Student: What is the target?

Tutor: An aldolase from Skermanella, or possibly one domain of it.

Student: Where is the site, and what are the sequences?

Tutor: The site is a mostly helical surface, with a cluster of leucines bordered by charged side chains.

Target: MPASYDRSTIPAPEAACPFEATEGYVVARRNLLIGLWAGRRLGLSGTELETYAREIVAADRDEPGHEDVLRKLRADFKEAGCPISEPELSAQVVSCHAEASRQCAATD

The starting design is a 70-residue minibinder with two helices: SAAALAAELEEIREMLHRLGESLLEEMVDEYERKHGLEEERLEVFRRMERQWGRFIEETIERMIAEAAAQ

Computed backbone of the complex, before any changes:
């Protein structure tokens, strides 16, 4: 079966394993959206906001979960003295994940 | 307030373009490592670049909609 398994006539990224391709850059886009939202709420702008968003993207880019990102966000909001409720934090992470998934699925 | 929002969104748009320039290269590199040389790198890059362009536009539109809803 492996020898007859050939997808060379189909663009590989679209035929790529959905769980790996989608998971990889869906997570990166989710974390970028999270970083933009959180950085703006922390009062960051310009270069500082960009740096923060890149840090969030790097936090757990290769993992499907979001606990490492939540842990970082809680610490950052606490250090900044910016109160955020757990329900609001959780809702934003879920919303960003759903949005990133929607955008990645809507390719073409 | 509307002017302030517009300026902020333009800064974010430029930021997303800069992030895309670095992220797209990393994503194409990762794709090639996982899938080998099944497709031309330039074709993969252009497809991911188009996807990133749509991502930017939809992100900006979402932020406008959220601002309007308060």
């Amino acid at each position: 079966m492996p020898a007859s398994y050939d997808r060379s006539t189909i663009p590989a990224p679209e035929a790529a394993c959905p769980f790996e391709a989608t998971e990889g850059y869906v997570v990166a886009r989710r974390n970028l959206l999270i970083g933009l939202w959180a950085g703006r709420r922390l009062g960051l702008s310009g270069t500082e906001l960009e740096t923060y968003a890149r840090e969030i993207v790097a936090a757990d880019r290769d993992e499907p979960g979001h606990e490492d990102v939540l842990r970082k966000l809680r610490a950052d909001f606490k250090e900044a003295g910016c109160p955020i409720s757990e329900p609001e934090l959780s809702a934003q992470v879920v919303s960003c994940h759903a949005e990133a998934s929607r955008q990645c699925a809507a390719t073409d | 307030s509307a002017a302030a929002l517009a300026a902020e969104l333009e800064e974010i748009r430029e930021m997303l373009h800069r992030l895309g320039e670095s992220l797209l290269e990393e994503m194409v590199d990762e794709y090639e490592r996982k899938h080998g040389l099944e497709e031309e790198r330039l074709e993969v890059f252009r497809r991911m670049e188009r996807q990133w362009g749509r991502f930017i536009e939809e992100t900006i539109e979402r932020m406008i909609a959220e601002a309007a809803a308060q």

Every structure here, and every gain, loss or tie, is a computational estimate rather than a measurement.

Student: Each candidate is built on the template, the best design so far, and compared with it. What do E11R and M63E do?

Tutor: The candidate scores below the starting design and has no reliable placement on the target. Binder E11 only grazes target G46, while M63 rests against target R40. Glutamate might seem a natural partner for arginine, but no such pairing can be established here.

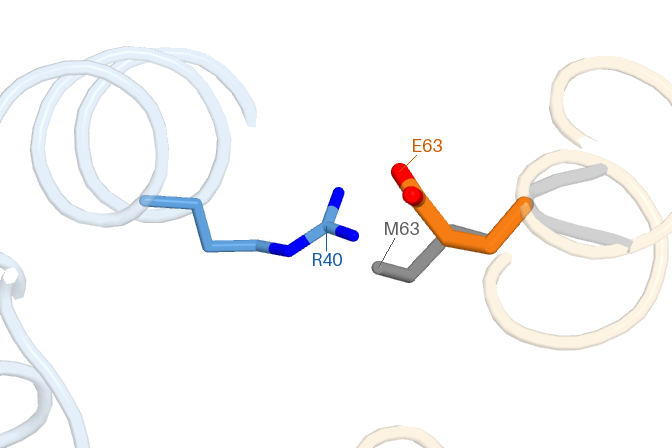
M63E overlaid on the earlier pose near target R40, with old side chains gray, new ones orange and target residues blue. The close-ups each come from a single predicted structure, whose polar contacts are dashed; the text goes by what most predictions agree on, which may be fewer bonds.

Student: What about L19Y with R54Y?

Tutor: It comes out behind in the prediction. Y19, in the first helix, keeps leucine's contacts with target L32 and R54 and adds V57, while binder position 54 loses target T107. The binder shifts, and its E26 loses a salt bridge to target R61, so the larger ring may gain contact at its neighbours' expense.

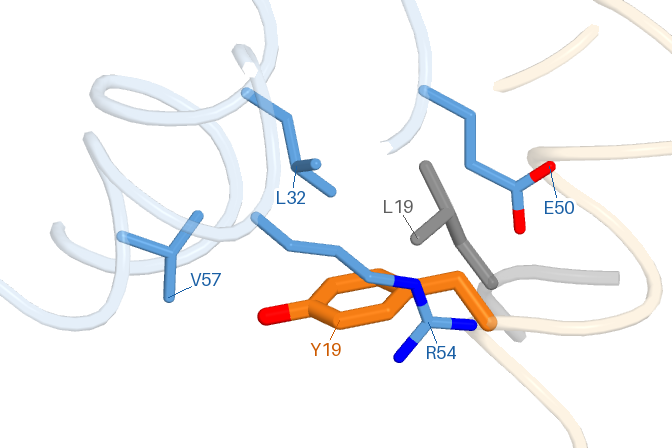
L19Y with target L32, E50, R54 and V57.

Student: And S22E with E58R?

Tutor: That is predicted to improve binding, and it becomes the template. At binder position 22, a hydrogen bond to target R54 becomes a salt bridge. In the second helix, R58 pairs with target E99, which previously faced a like charge, though R58 now faces one in target R102. Better charge matching is plausible, but neither swap is tested alone.

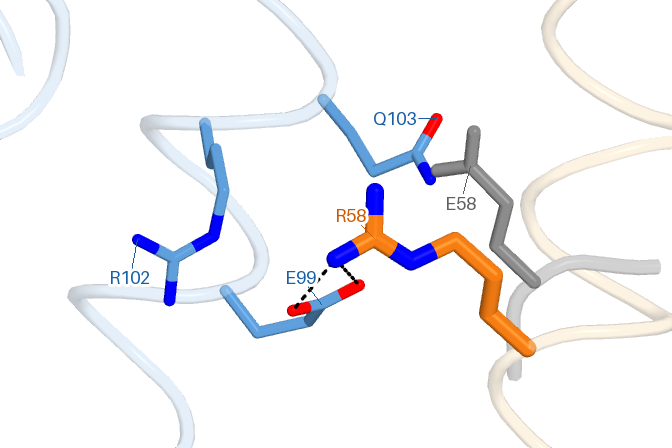
E58R with target E99, R102 and Q103.

Student: How do E11T, I12L and E22R fare?

Tutor: They score below the template. R22 puts a positive charge beside target R54 in place of the salt bridge. L12 only skims target L36 and L49, which isoleucine sits firmly against, and T11 loses a faint touch on G46. Repulsion and looser packing could both contribute.

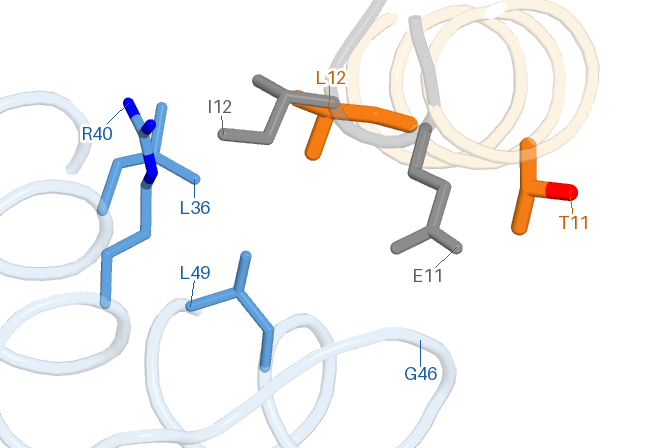
I12L and E11T with target L36, R40, G46 and L49.

Student: Suppose we take Q51L and R58E.

Tutor: The pair is predicted to impair binding. L51 leans on target T107, replacing several glancing contacts. E58 regains the bridge to target R102 but again sits near E99, which suggests arginine suits this spot better in this pose.

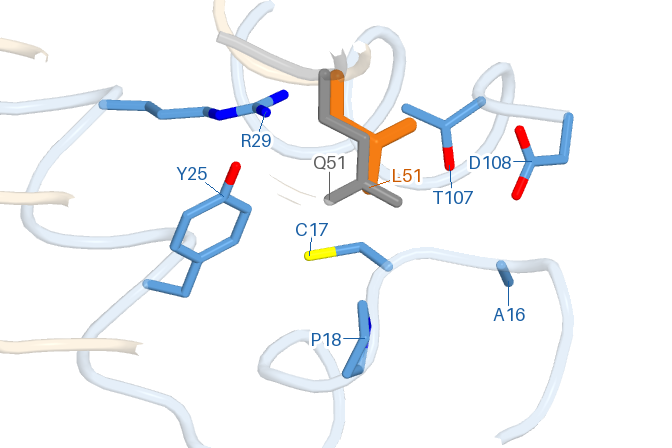
Q51L, with the old binder overlaid on the new pose, near target Y25, R29, T107 and D108.

Student: What happens with K34L and R47N?

Tutor: The candidate comes out behind in the prediction. Binder position 34 has no lasting contact either way. R47 lies against target D108, and the shorter, neutral asparagine loses that contact, a possible cause.

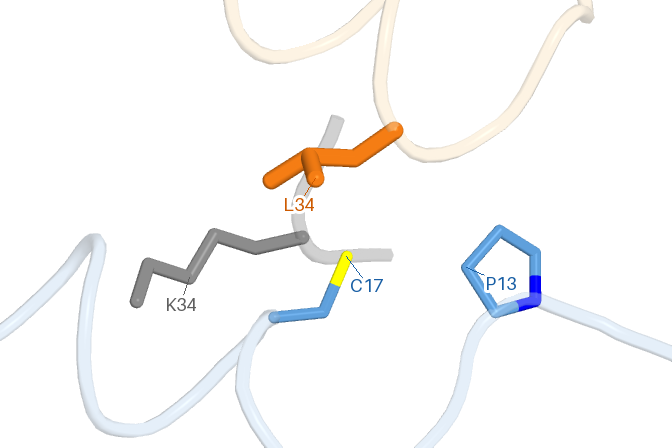
K34L, with the old binder overlaid on the new pose, near target P13 and C17.

Student: And E8S with L19R?

Tutor: This scores far below the template, with no dependable docking position. Serine cannot reproduce binder E8's salt bridge to target R40. Arginine brings positive charge where L19 touches target L32 and R54, probably a poor match for both.

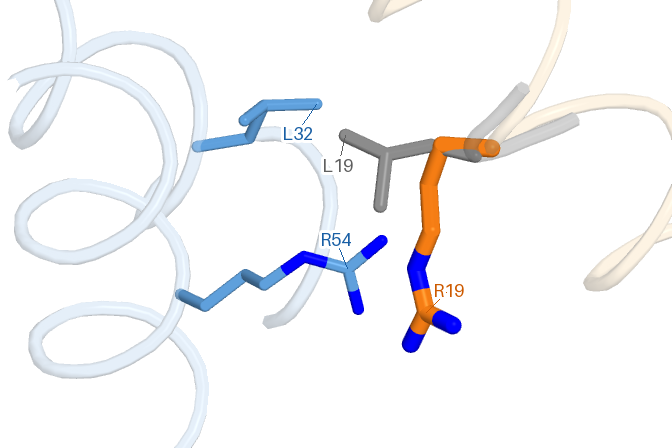
L19R overlaid on the earlier pose near target L32 and R54.

Student: What about L19E with L23A?

Tutor: They are predicted to impair binding severely, and the placement is again uncertain. Binder L23 has no stable target contact in this template, so suspicion falls on putting a charge against hydrophobic target L32, though alanine could also weaken the binder's own packing.

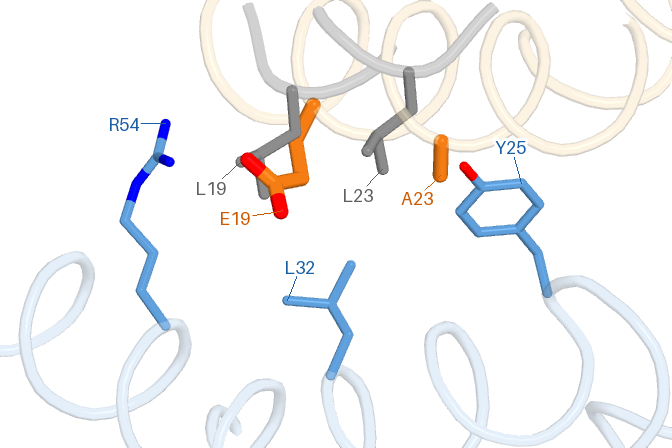
L19E and L23A overlaid on the earlier pose near target Y25, L32 and R54.

Student: How about E14A and K34E?

Tutor: They score about level with the template, which stays. Neither position holds onto the target before or after. The pose moves, with binder M48 gaining target F19 while R47 and R50 lose target D108.

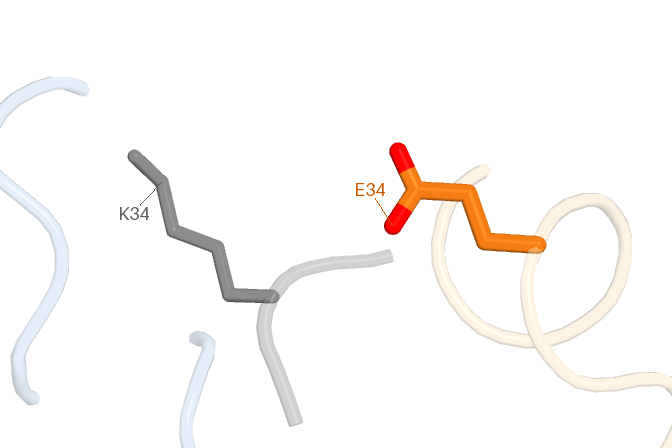
K34E, with the old binder overlaid on the new pose and no target residue close enough to draw.

Student: What do L16M and Q51S give?

Tutor: The candidate comes out far ahead in the prediction and is the new template. M16 keeps leucine's contact with target L32, which binder M15 now reaches too. S51 replaces glutamine's glancing contacts with a hydrogen bond to target R29. Flexible methionine and compact serine may both fit more closely, and the credit cannot be divided.

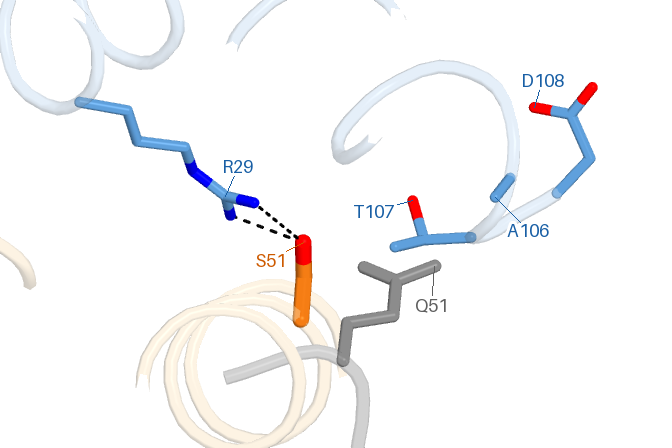
Q51S with target R29, A106, T107 and D108.

Student: And F55N with E66H?

Tutor: That scores far below the template. Binder F55 lies across target R29, L33 and Q103. Asparagine keeps only Q103, adding a hydrogen bond to its backbone, and binder I12 slips off target L36 and L49. Position 66 stays clear of the target, so losing the ring's broad nonpolar surface is the likelier cause.

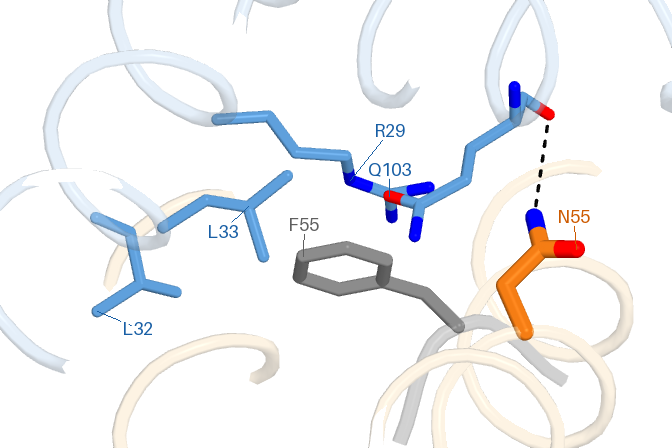
F55N with target R29, L32, L33 and Q103.

Student: What follows from I12V, S51Q and R58E?

Tutor: Together they are predicted to impair binding. The smaller V12 keeps target L36 but loses L49. Q51 gives up the hydrogen bond to target R29, and E58 again faces target E99 while pairing with R102. Any of these could matter.

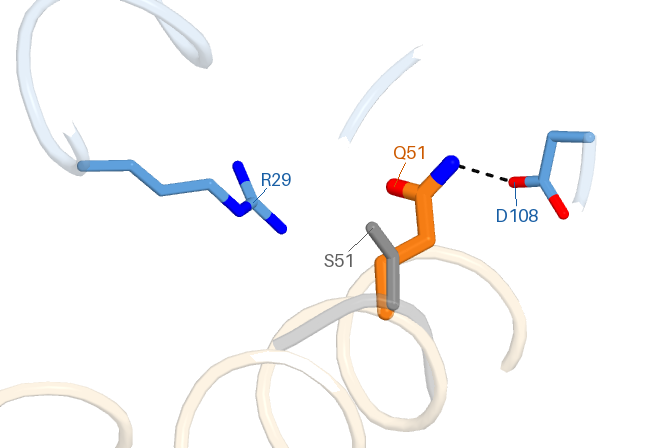
S51Q, with the old binder overlaid on the new pose, near target R29 and D108.

Student: How do E22Y, R54S and F55Q compare?

Tutor: They come out behind in the prediction. Y22 trades the salt bridge with target R54 for a bond to its backbone and packing against it and V57. Binder S54 loses arginine's faint contacts. Q55 hydrogen-bonds to target R102 but leaves R29 and L33, so new polar bonds seem not to repay the losses.

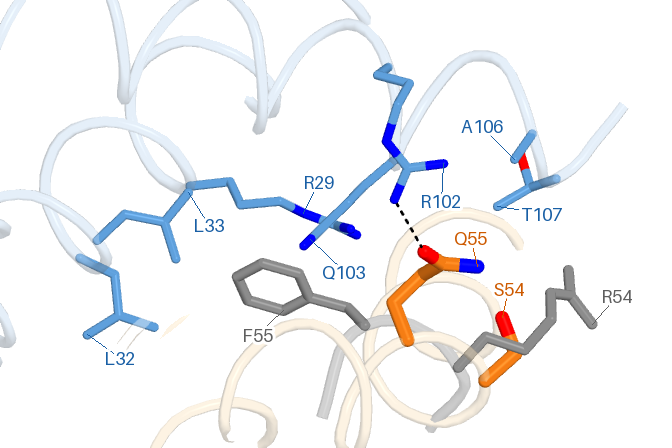
F55Q and R54S with target R29, L33, R102, Q103 and T107.

Student: And E22R with F55L?

Tutor: This candidate scores far below the template. R22 loses the bridge to target R54 and finds no other partner. L55 keeps target R29 but loses L33 and Q103, hinting that a nonpolar side chain here also needs breadth.

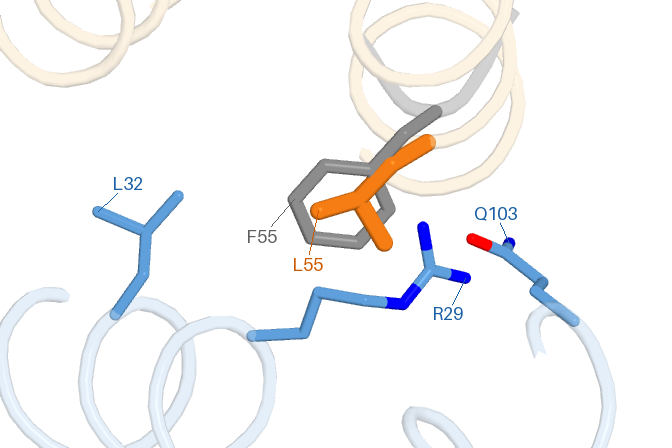
F55L, with the old binder overlaid on the new pose, near target R29, L32 and Q103.

Student: What about E10A, E22S and T59L?

Tutor: The prediction puts them behind. Binder position 10 stays off the target, and L59 touches target L33 just as threonine does. S22 reduces the bridge with target R54 to a hydrogen bond, and I12 loses target L36 and L49, either of which might explain it.

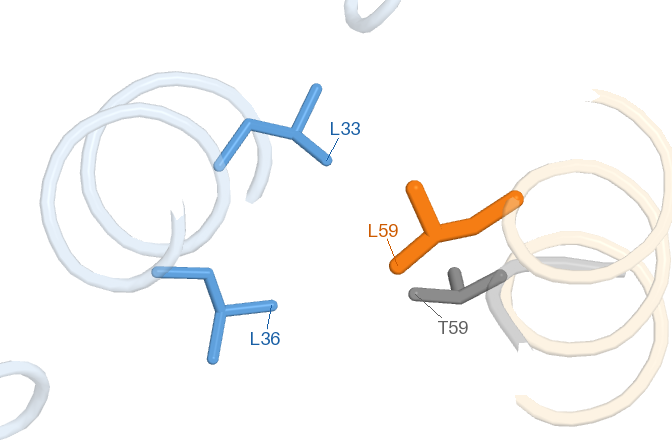
T59L with target L33 and L36.

Student: Suppose we combine L19W, E22Y and W52Q.

Tutor: That is predicted to impair binding. W19 leaves target R54 and spreads over A28, R29, L32 and V57, while Y22 moves from R54 to target R7. Q52 hydrogen-bonds to target R29, replacing tryptophan's packing on R29 and L32. A large ring in the first helix apparently does not make up for these changes.

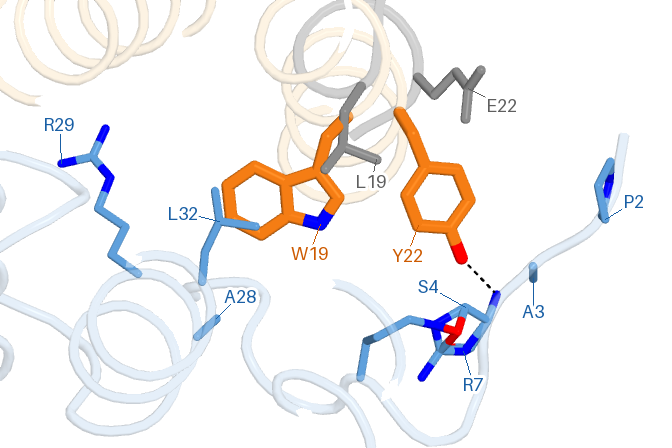
L19W and E22Y, with the old binder overlaid on the new pose, near target R7, A28, R29 and L32.

Student: What do M27L, E32V and H35N do?

Tutor: They score above the template and are carried forward. L27 keeps methionine's contact with target Y25 and adds G24, whose lack of a side chain may leave room for branched leucine. Binder positions 32 and 35 have no lasting target contact, though they could act indirectly. As the pose shifts, M15, M16 and L23 gain target L49, L36 and V57 respectively, while S51 loses its bond to R29.

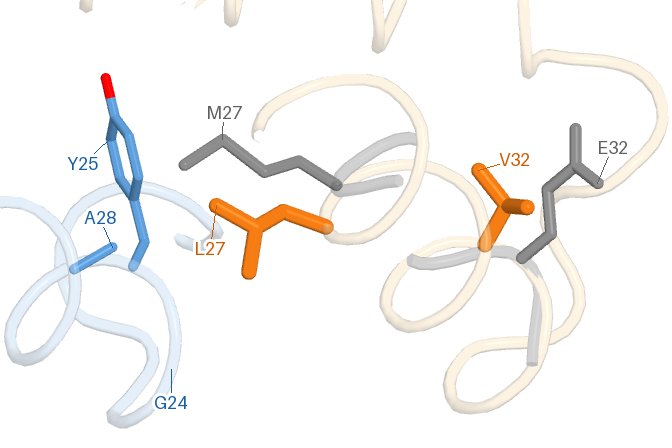
M27L and E32V with target G24, Y25 and A28.

Student: And L19I with E22I?

Tutor: The prediction is about even, so the template stays. I19 rests on target R54 as leucine does, while I22 merely brushes it. Binder I12 gains target R40 and L23 gains A28, perhaps offsetting the lost salt bridge, which appears dispensable here.

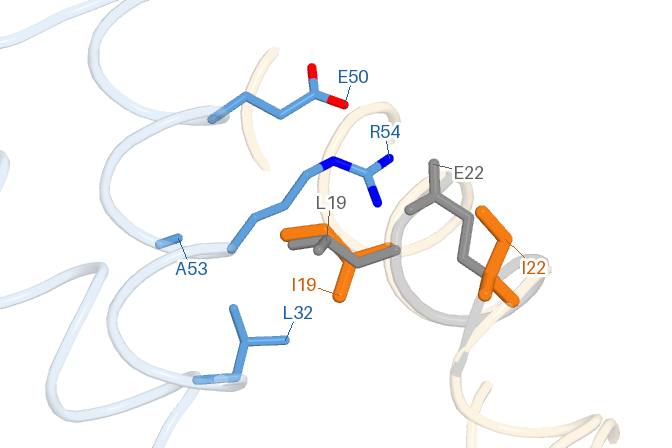
L19I and E22I with target L32, E50, A53 and R54.

Student: How do E8D, M16D and R18K fare?

Tutor: They come out far behind in the prediction. The shorter D8 loses the bridge to target R40 and lies by S45 and G46. D16 loses methionine's packing on target L32 and L36, probably because a carboxylate suits leucines poorly. K18 loses the bridge to target E50 yet stays near positive R54. Keeping a charge evidently need not keep its partner.

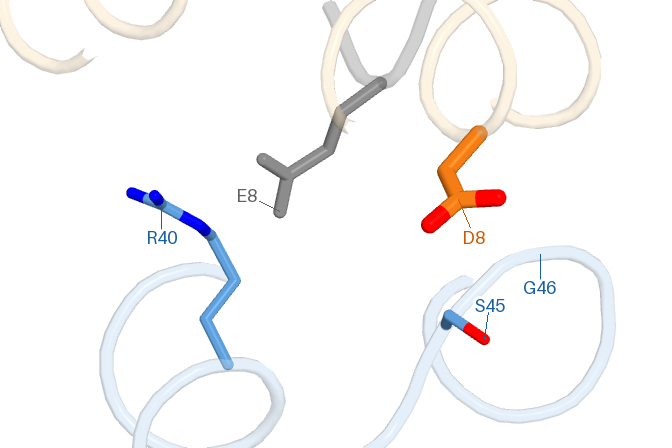
E8D with target R40, S45 and G46.

Student: Which design is best overall?

Tutor: The one carrying L16M, S22E, M27L, E32V, H35N, Q51S and E58R. It scores far above the start, and its predicted interface is confident.

Final design: SAAALAAELEEIREMMHRLGEELLEELVDEYVRKNGLEEERLEVFRRMERSWGRFIERTIERMIAEAAAQ

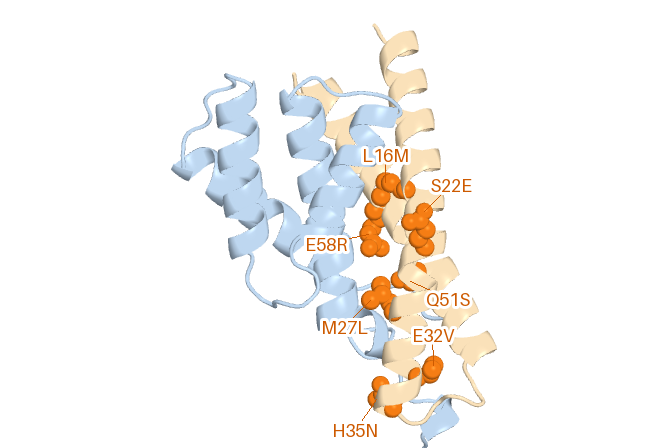
The final complex, with the target pale blue, the binder pale orange and side chains that differ from the start as orange spheres.

Student: So what does this target want from a binder?

Tutor: The predictions favor a nonpolar centre, with binder I12, M15 and M16 covering target L32, L36 and L49. Position 19 suits leucine or isoleucine, and L27 fits against target G24 and Y25. In the second helix, they favor aromatic W52 and F55 over target R29, L32 and L33, and a small polar S51, which finally hydrogen-bonds to target E20 and Y25.

At the edge, they favor charges that reach their partners: binder E8, R18, E22 and E26 pair with target R40, E50, R54 and R61 respectively. Candidates with arginine at 58 outscore their glutamate counterparts, although its bridge to target E99 is absent from the final pose.

They disfavor charges at binder positions 16 and 19, large rings at 19, arginine at 22, and smaller or polar replacements for F55. Since every candidate combines swaps, each of these preferences remains an inference.